Client: The target is the peroxide stress protein YaaA from Terrisporobacter: MKITYFIDIDFKVHIDGKLKTIVTWSKMTRGQMIKYIIKNRIDNPEELKNFSFNGYKFDHTLSLDKKYVFIKQD

The starting nanobody, numbered sequentially along its chain, is: QVQLQESGGGLVQAGDSLRLSCTTSGSISSINAVGWFRQAPGEEREFGASIIFDEIKRYADSVKGRFTISRDNAKNTVYLQMNSLKAEDTAVYYCAASLRLRLRRPEDADYWGQGTQVTVSS

Co-folded model of the target and the binder:
């Protein structure tokens, strides 16, 4: 079991039936999440579940306590 | 449980630089803020710097521009680079960690290190 300093956040999209990361989309979306945290003064990590950007939304099925998965909606 | 271990403290001259390290070990926790507090003799523990959610960095006004907080994810280590040190920076420096996205006051910390002494002589 690995030690992480921060909650593990993945931005995924379905491509050809497989769940993948598109690096440039993930990087841009992470930058928007940082803006969301600053602008809304987010304190509780649970509030990150309300974040959405460019079709990425929190997915309750794939997410865990220490790993938030956001799936891009088609 | 999470354990925090500071290193890098010591005795230096005013104007010198020093880099502190805070290495995390122990049971897995979702630590979302790591930072540094300091305590001079007879004073309360005061905020120095923090790194929150990967890249959000905050500094006390007294150290802004002189101290830089950074992270090495591969080593589970947070650094405090202290430049242009002054006698007023003399203190025990404590690493602190929080499960929340805030680390500004001592009450925000869920875990503390043992502290490392930094002494800056004139």
């Amino acid at each position: 079991m690995k030690i992480t300093y921060f909650i593990d956040i993945d931005f995924k999209v379905h491509i050809d039936g497989k769940l993948k990361t598109i690096v440039t989309w993930s990087k841009m979306t992470r930058g928007q999440m940082i803006k969301y945290i600053i602008k809304n003064r987010i304190d509780n990590p649970e509030e990150l579940k309300n974040f959405s950007f460019n079709g990425y939304k929190f997915d309750h099925t794939l997410s865990l306590d220490k790993k938030y998965v956001f799936i891009k909606q088609d | 449980q999470v354990q925090l271990q500071e290193s890098g403290g010591g005795l230096v001259q005013a104007g010198d630089s020093l880099r502190l390290s805070c290495t995390t070990s122990g049971s897995i926790s979702s630590i979302n803020a790591v930072g540094w507090f300091r305590q001079a003799p007879g004073e309360e523990r005061e905020f120095g710097a923090s790194i929150i959610f990967d890249e959000i960095k905050r500094y006390a006004d007294s150290v802004k521009g002189r101290f830089t907080i950074s992270r090495d994810n591969a080593k589970n280590t947070v650094y405090l680079q202290m430049n242009s040190l002054k006698a007023e920076d003399t203190a025990v420096y404590y690493c602190a960690a929080s499960l929340r996205l805030r680390l500004r006051r001592p009450e925000d910390a869920d875990y503390w290190g043992q502290g490392t002494q930094v002494t800056v002589s004139s």

Consultant: All the structures and changes in binding we discuss are computed, not measured.

Client: What does N32S+L101I do to the nanobody?

Consultant: It is predicted to weaken binding greatly, and no reliable pose emerges. Originally, N32 in CDR1 hydrogen-bonds to the backbone of target I7, while L101 in CDR3 lies against target I42, D43, P45 and L48. Shortening the first or changing the branching of the second could disturb these contacts. The starting design remains the reference.

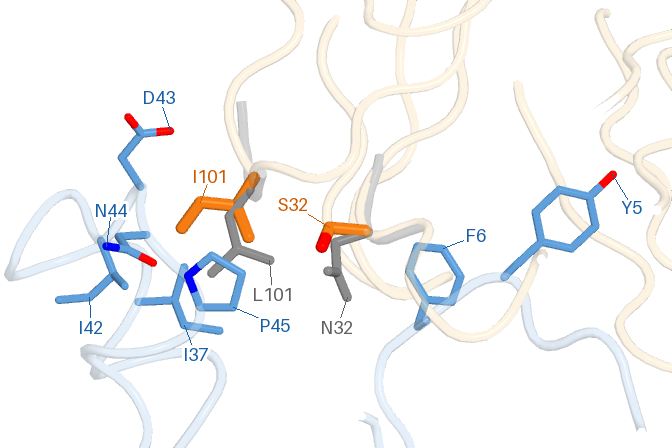
N32S+L101I overlaid on the earlier pose near target F6, I42, D43 and P45, with old side chains gray, new ones orange and target residues blue. These views use one predicted model apiece and draw its polar contacts as dashes; the discussion ignores those that don't recur across predictions.

Client: And I31Y+R100Y?

Consultant: This variant ranks far worse, again without a dependable pose. I31 in CDR1 touches target Y5 and pairs its backbone with target F6; R100 in CDR3 forms a salt bridge with target D43. Tyrosine adds bulk at 31 and removes the charge at 100, and either might be responsible.

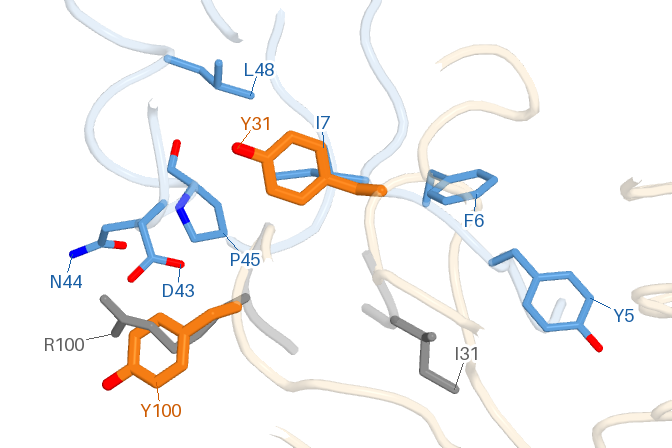
I31Y+R100Y overlaid on the earlier pose near target Y5, F6 and D43.

Client: What about I51L, in CDR2?

Consultant: Predicted binding is improved. Isoleucine only grazes target F6, whereas leucine rests against it, probably because branching farther from the backbone suits the ring. The nanobody's F53 also gains target I7, although its I28 loses target K66. This becomes the reference.

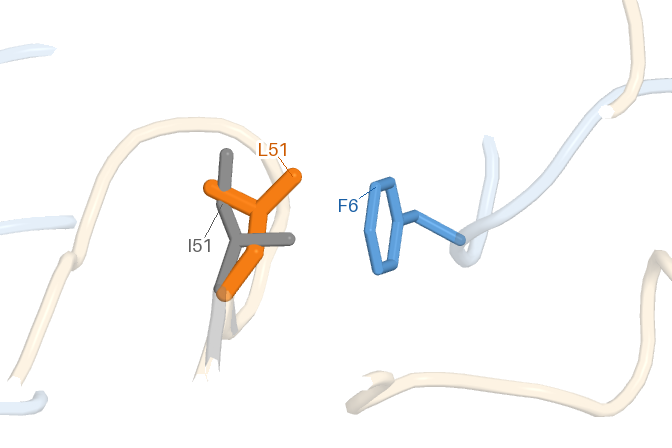
I51L beside target F6.

Client: How does S29N+D54E compare?

Consultant: It is predicted to be neutral. In CDR1, N29 firms up a faint contact with target K66. In CDR2, the longer E54 gives up target F6 for a salt bridge with target R30, while the nanobody's F53 loses target L48. Gains and losses may cancel, and the reference stands.

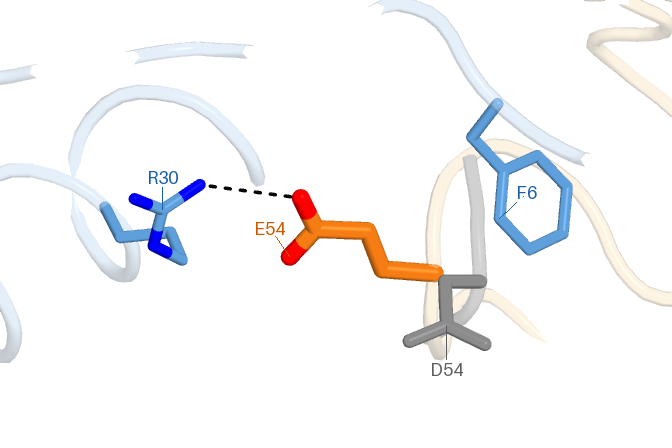
D54E with target F6 and R30.

Client: What happens with I56L?

Consultant: It ranks worse. I56 in CDR2 spans I34, I37 and I38 on a target helix, but leucine keeps only I38. Both are hydrophobic, so shape seems to matter here. We keep isoleucine.

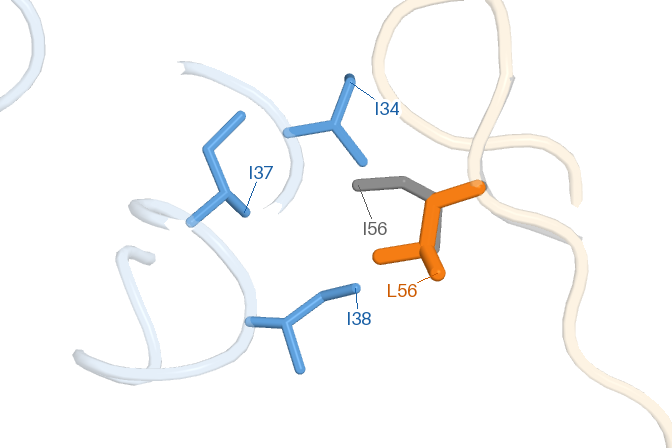
I56L with target I34, I37 and I38.

Client: And N32L+L51I?

Consultant: Predicted binding is sharply reduced, with the pose left uncertain. Leucine's side chain cannot make N32's hydrogen bond to target I7, and L51I undoes the mutation that improved the fit against target F6. Both plausibly contribute, and neither is kept.

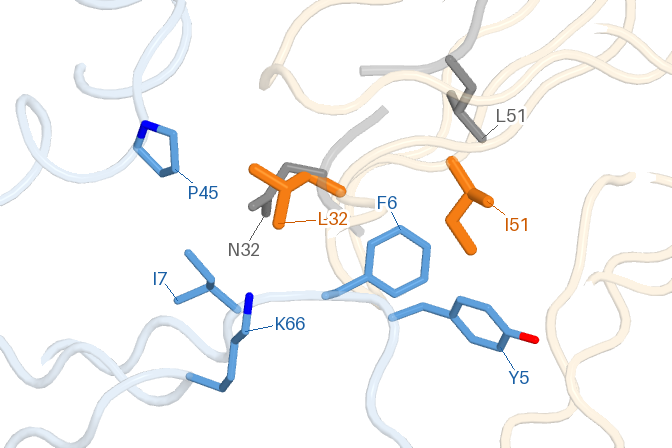
N32L+L51I near target Y5, F6, I7 and P45.

Client: What about F53L+R58Y, both in CDR2?

Consultant: Predicted binding is essentially unchanged. F53 sits among target I7, I9, M33, I34, I37 and L48, a hydrophobic patch that the smaller leucine only skims. Position 58 just brushes target I38 as either residue. The contacts do not explain why the loss costs so little. The reference stays.

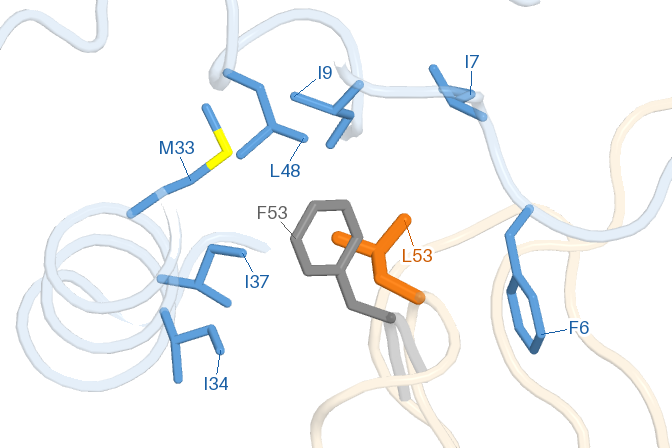
F53L with target I7, I9, M33, I34, I37 and L48.

Client: How does N32T+L99N fare?

Consultant: The pair is predicted to be deleterious and is dropped. T32 touches target I7 and P45 but lacks the hydrogen bond, and the nanobody's L51 and F53 lose target F6 and I7, respectively. Position 99 in CDR3 stays at the fringe of target P45. The contacts point toward position 32, without isolating it.

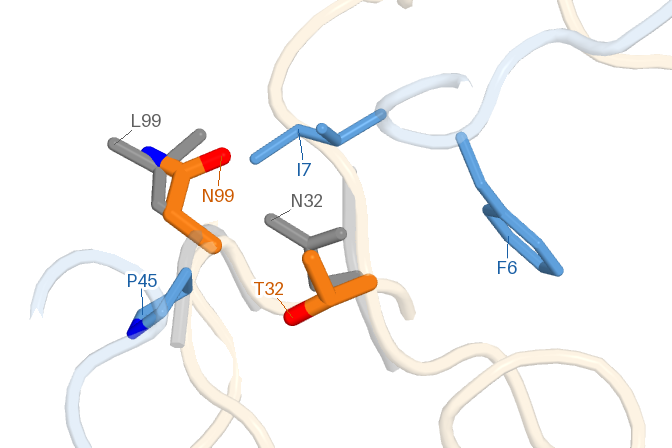
N32T+L99N near target F6, I7 and P45.

Client: And N32L+L101F?

Consultant: It ranks worse than the reference. F101 keeps its backbone hydrogen bond with target D43 and adds target I37, N44 and P45. L32 meets target F6, I7 and P45 but forfeits its hydrogen bond, while the nanobody's L51, F53 and I56 each lose contact. Extra hydrophobic contact apparently fails to compensate, so the pair is set aside.

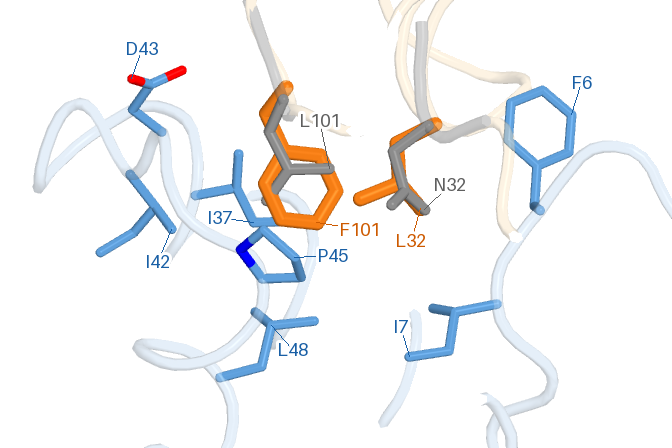
N32L+L101F with target F6, I7, I37, D43 and P45.

Client: What does I28T+F53W do?

Consultant: It is predicted to weaken binding. In CDR1, the smaller, more polar T28 loses target I3 and T4. W53 covers much the same patch as phenylalanine but trades target I7 for F6, and the nanobody's L51 loses F6, perhaps through crowding. Either mutation could be the cause; neither goes forward.

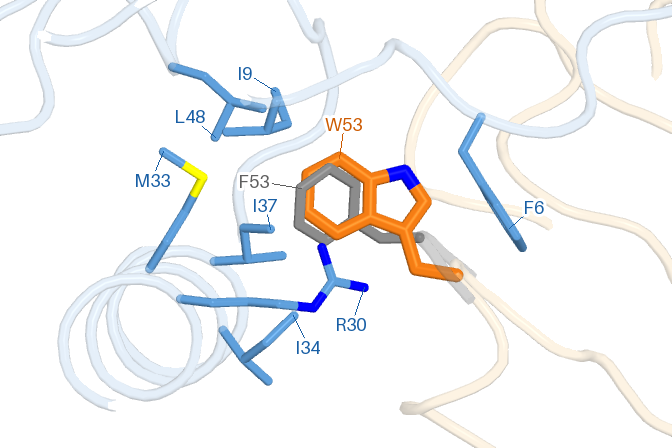
F53W with target F6, I9, M33, I34, I37 and L48.

Client: What about R102K, in CDR3?

Consultant: It ranks about the same. Lysine keeps the positive charge and makes fuller contact with target D43, but the nanobody's R100 loses contact there. This looks like an even exchange, and the reference holds.

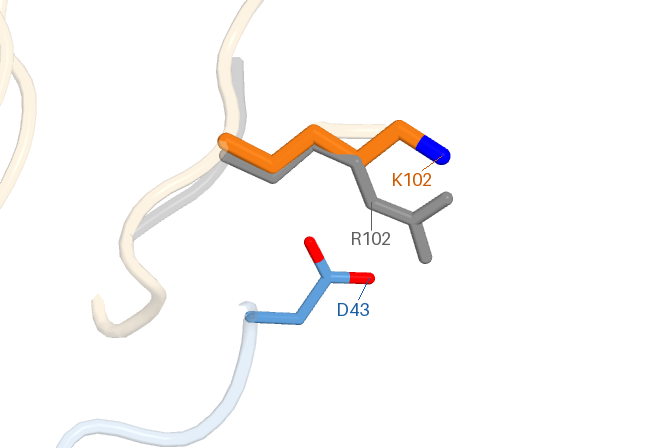
R102K beside target D43.

Client: And L101F+R102K?

Consultant: Together they are predicted to strengthen binding, giving a new reference. F101 retains target I42, L48 and the backbone bond with D43, and adds I37 and P45. K102 behaves as before. Since R102K alone is neutral, the gain probably comes from the ring filling this hydrophobic site better. That also implicates N32L in the earlier N32L+L101F result.

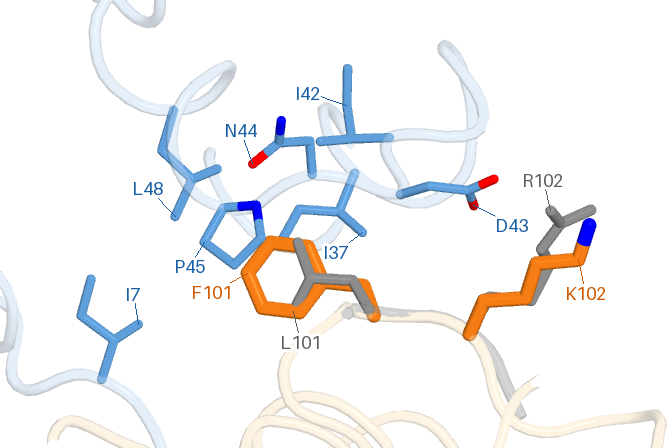
L101F+R102K with target I37, I42, D43, P45 and L48.

Client: How does N32H+E55M compare?

Consultant: Predicted binding falls steeply. H32 touches target F6, I7 and P45 without making asparagine's hydrogen bond. In CDR2, M55 still meets target I34 but lacks glutamate's charge. Either loss could matter, and the reference is unchanged.

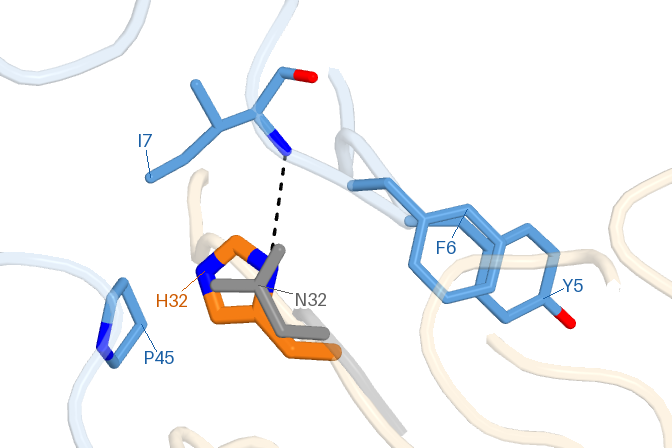
N32H with target Y5, F6, I7 and P45.

Client: What about S30P+F101Y?

Consultant: This variant ranks far worse and is discarded. P30 in CDR1 gains contact with target T4, I7 and K66, and the nanobody's R100 regains its salt bridge with target D43. However, Y101 loses target I37, and F53 loses target I7. Proline may constrain the loop, or the hydroxyl may suit the hydrophobic site poorly.

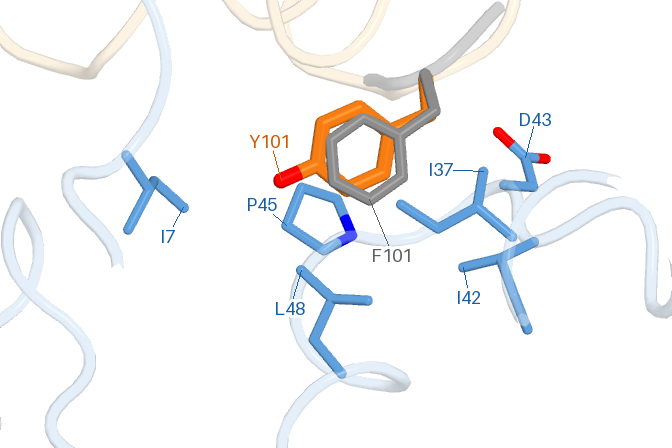
F101Y with target I37, I42, D43, P45 and L48.

Client: And N32L+V34M?

Consultant: It is predicted to be strongly deleterious. L32 again lacks the hydrogen bond to target I7, and M34 in CDR1 fails to maintain valine's contact with target Y5. The nanobody's L51 and F53 also lose target F6 and I7, suggesting a wider disturbance. We keep the reference.

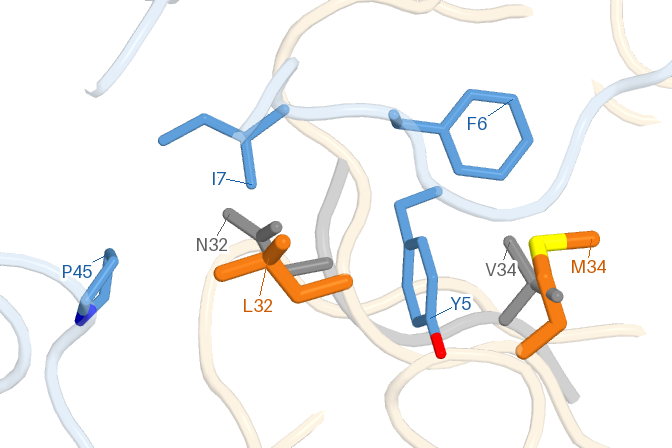
N32L+V34M near target Y5, F6, I7 and P45.

Client: What does V34M do alone?

Consultant: Predicted binding is about unchanged. Methionine now stays against target Y5. In the nanobody's framework, R71 and N76 lose contact with that ring, while N73 and T77 gain hydrogen bonds to target T4 and Y5. The previous drop therefore probably comes from N32L or from the combination. Valine stays.

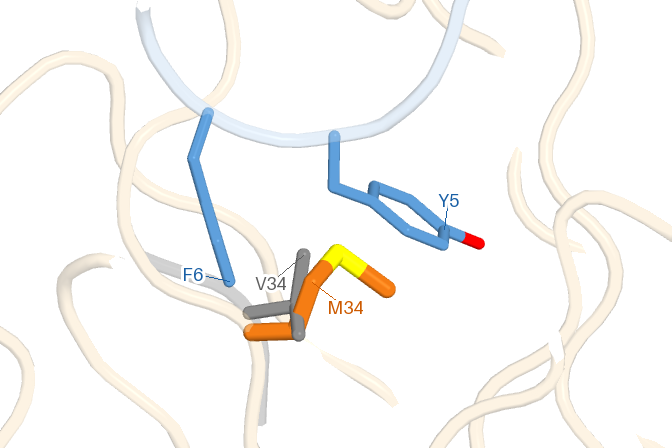
V34M with target Y5 and F6.

Client: How about R58Y+L99P?

Consultant: It ranks better and becomes the reference. Before and after, position 58 only brushes target I38 and position 99 target P45, so the contacts offer no explanation. Proline might steady CDR3, but neither mutation can be credited alone.

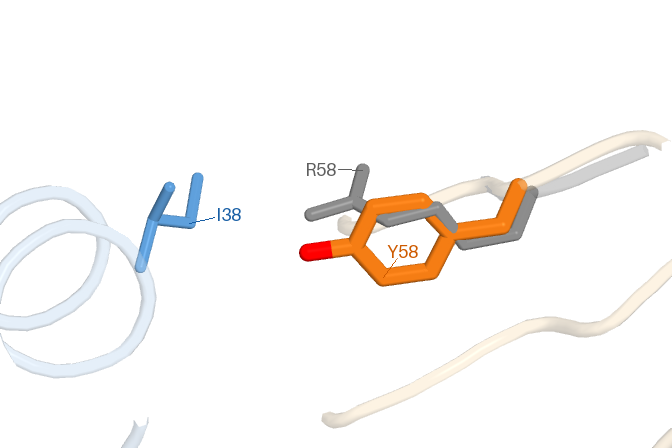
R58Y near target I38.

Client: And E55G?

Consultant: Predicted binding is greatly reduced, and no convincing pose remains. In the reference, E55 forms a salt bridge with target R30 and leans on target I34. Glycine removes the side chain behind both contacts and may loosen CDR2. Glutamate is retained.

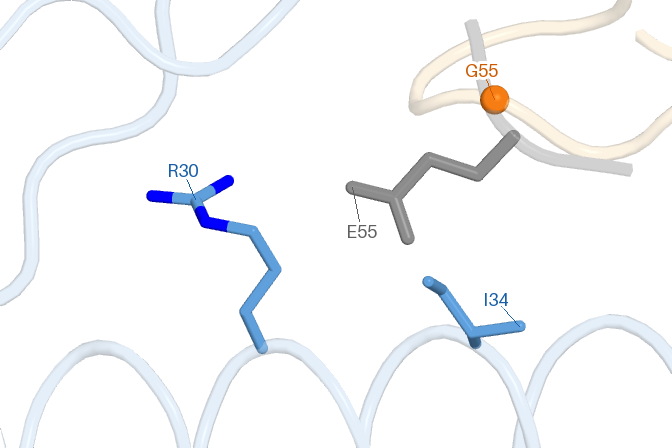
E55G with target R30 and I34.

Client: What about S27N+F101K?

Consultant: It ranks far worse, with no trustworthy pose, and is not kept. S27 in CDR1 hardly reaches target I3, whereas F101 is nestled among target I37, I42, P45 and L48. Putting a charge in that hydrophobic site is the likelier cause, though it is not isolated.

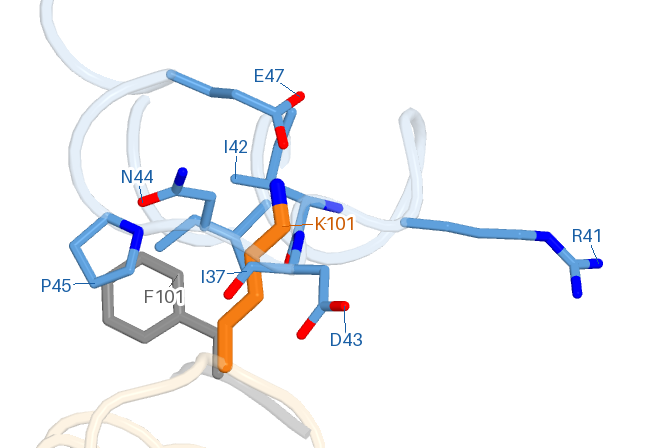
F101K overlaid on the earlier pose near target I37, I42, D43 and P45.

Client: Which design ranks best overall?

Consultant: The one carrying I51L+R58Y+L99P+L101F+R102K. It ranks far better than the start, with moderate confidence in its predicted interface.

Its sequence is: QVQLQESGGGLVQAGDSLRLSCTTSGSISSINAVGWFRQAPGEEREFGASLIFDEIKYYADSVKGRFTISRDNAKNTVYLQMNSLKAEDTAVYYCAASPRFKLRRPEDADYWGQGTQVTVSS

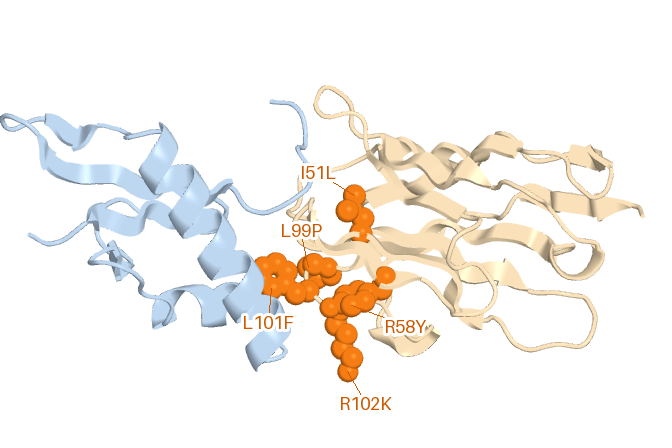
The final complex, with the target pale blue, the nanobody pale orange and side chains that differ from the start as orange spheres.

Client: So what does this target want from a binder?

Consultant: The predictions favor well-fitted hydrophobic side chains: leucine at nanobody position 51 against target F6, isoleucine at 56 on target I34, I37 and I38, and phenylalanine at 101 among target I37, I42, P45 and L48. F53 covers a broad hydrophobic patch, though leucine is tolerated there alongside R58Y. The nanobody's T24, I31, V34, R71 and V78 surround target Y5.

They also favor keeping the polar anchors: the nanobody's N32 bonded to the backbone of target I7, its E55 paired with target R30, and the backbone bonds from positions 31 and 101 to target F6 and D43. Arginine or lysine serves at 102, and Y58 with P99 helps as a pair for unclear reasons.

Avoid leucine at 56 and glycine at 55. Be wary of replacing N32 or putting tyrosine or lysine at 101: every such variant ranks worse, although each carries a second mutation.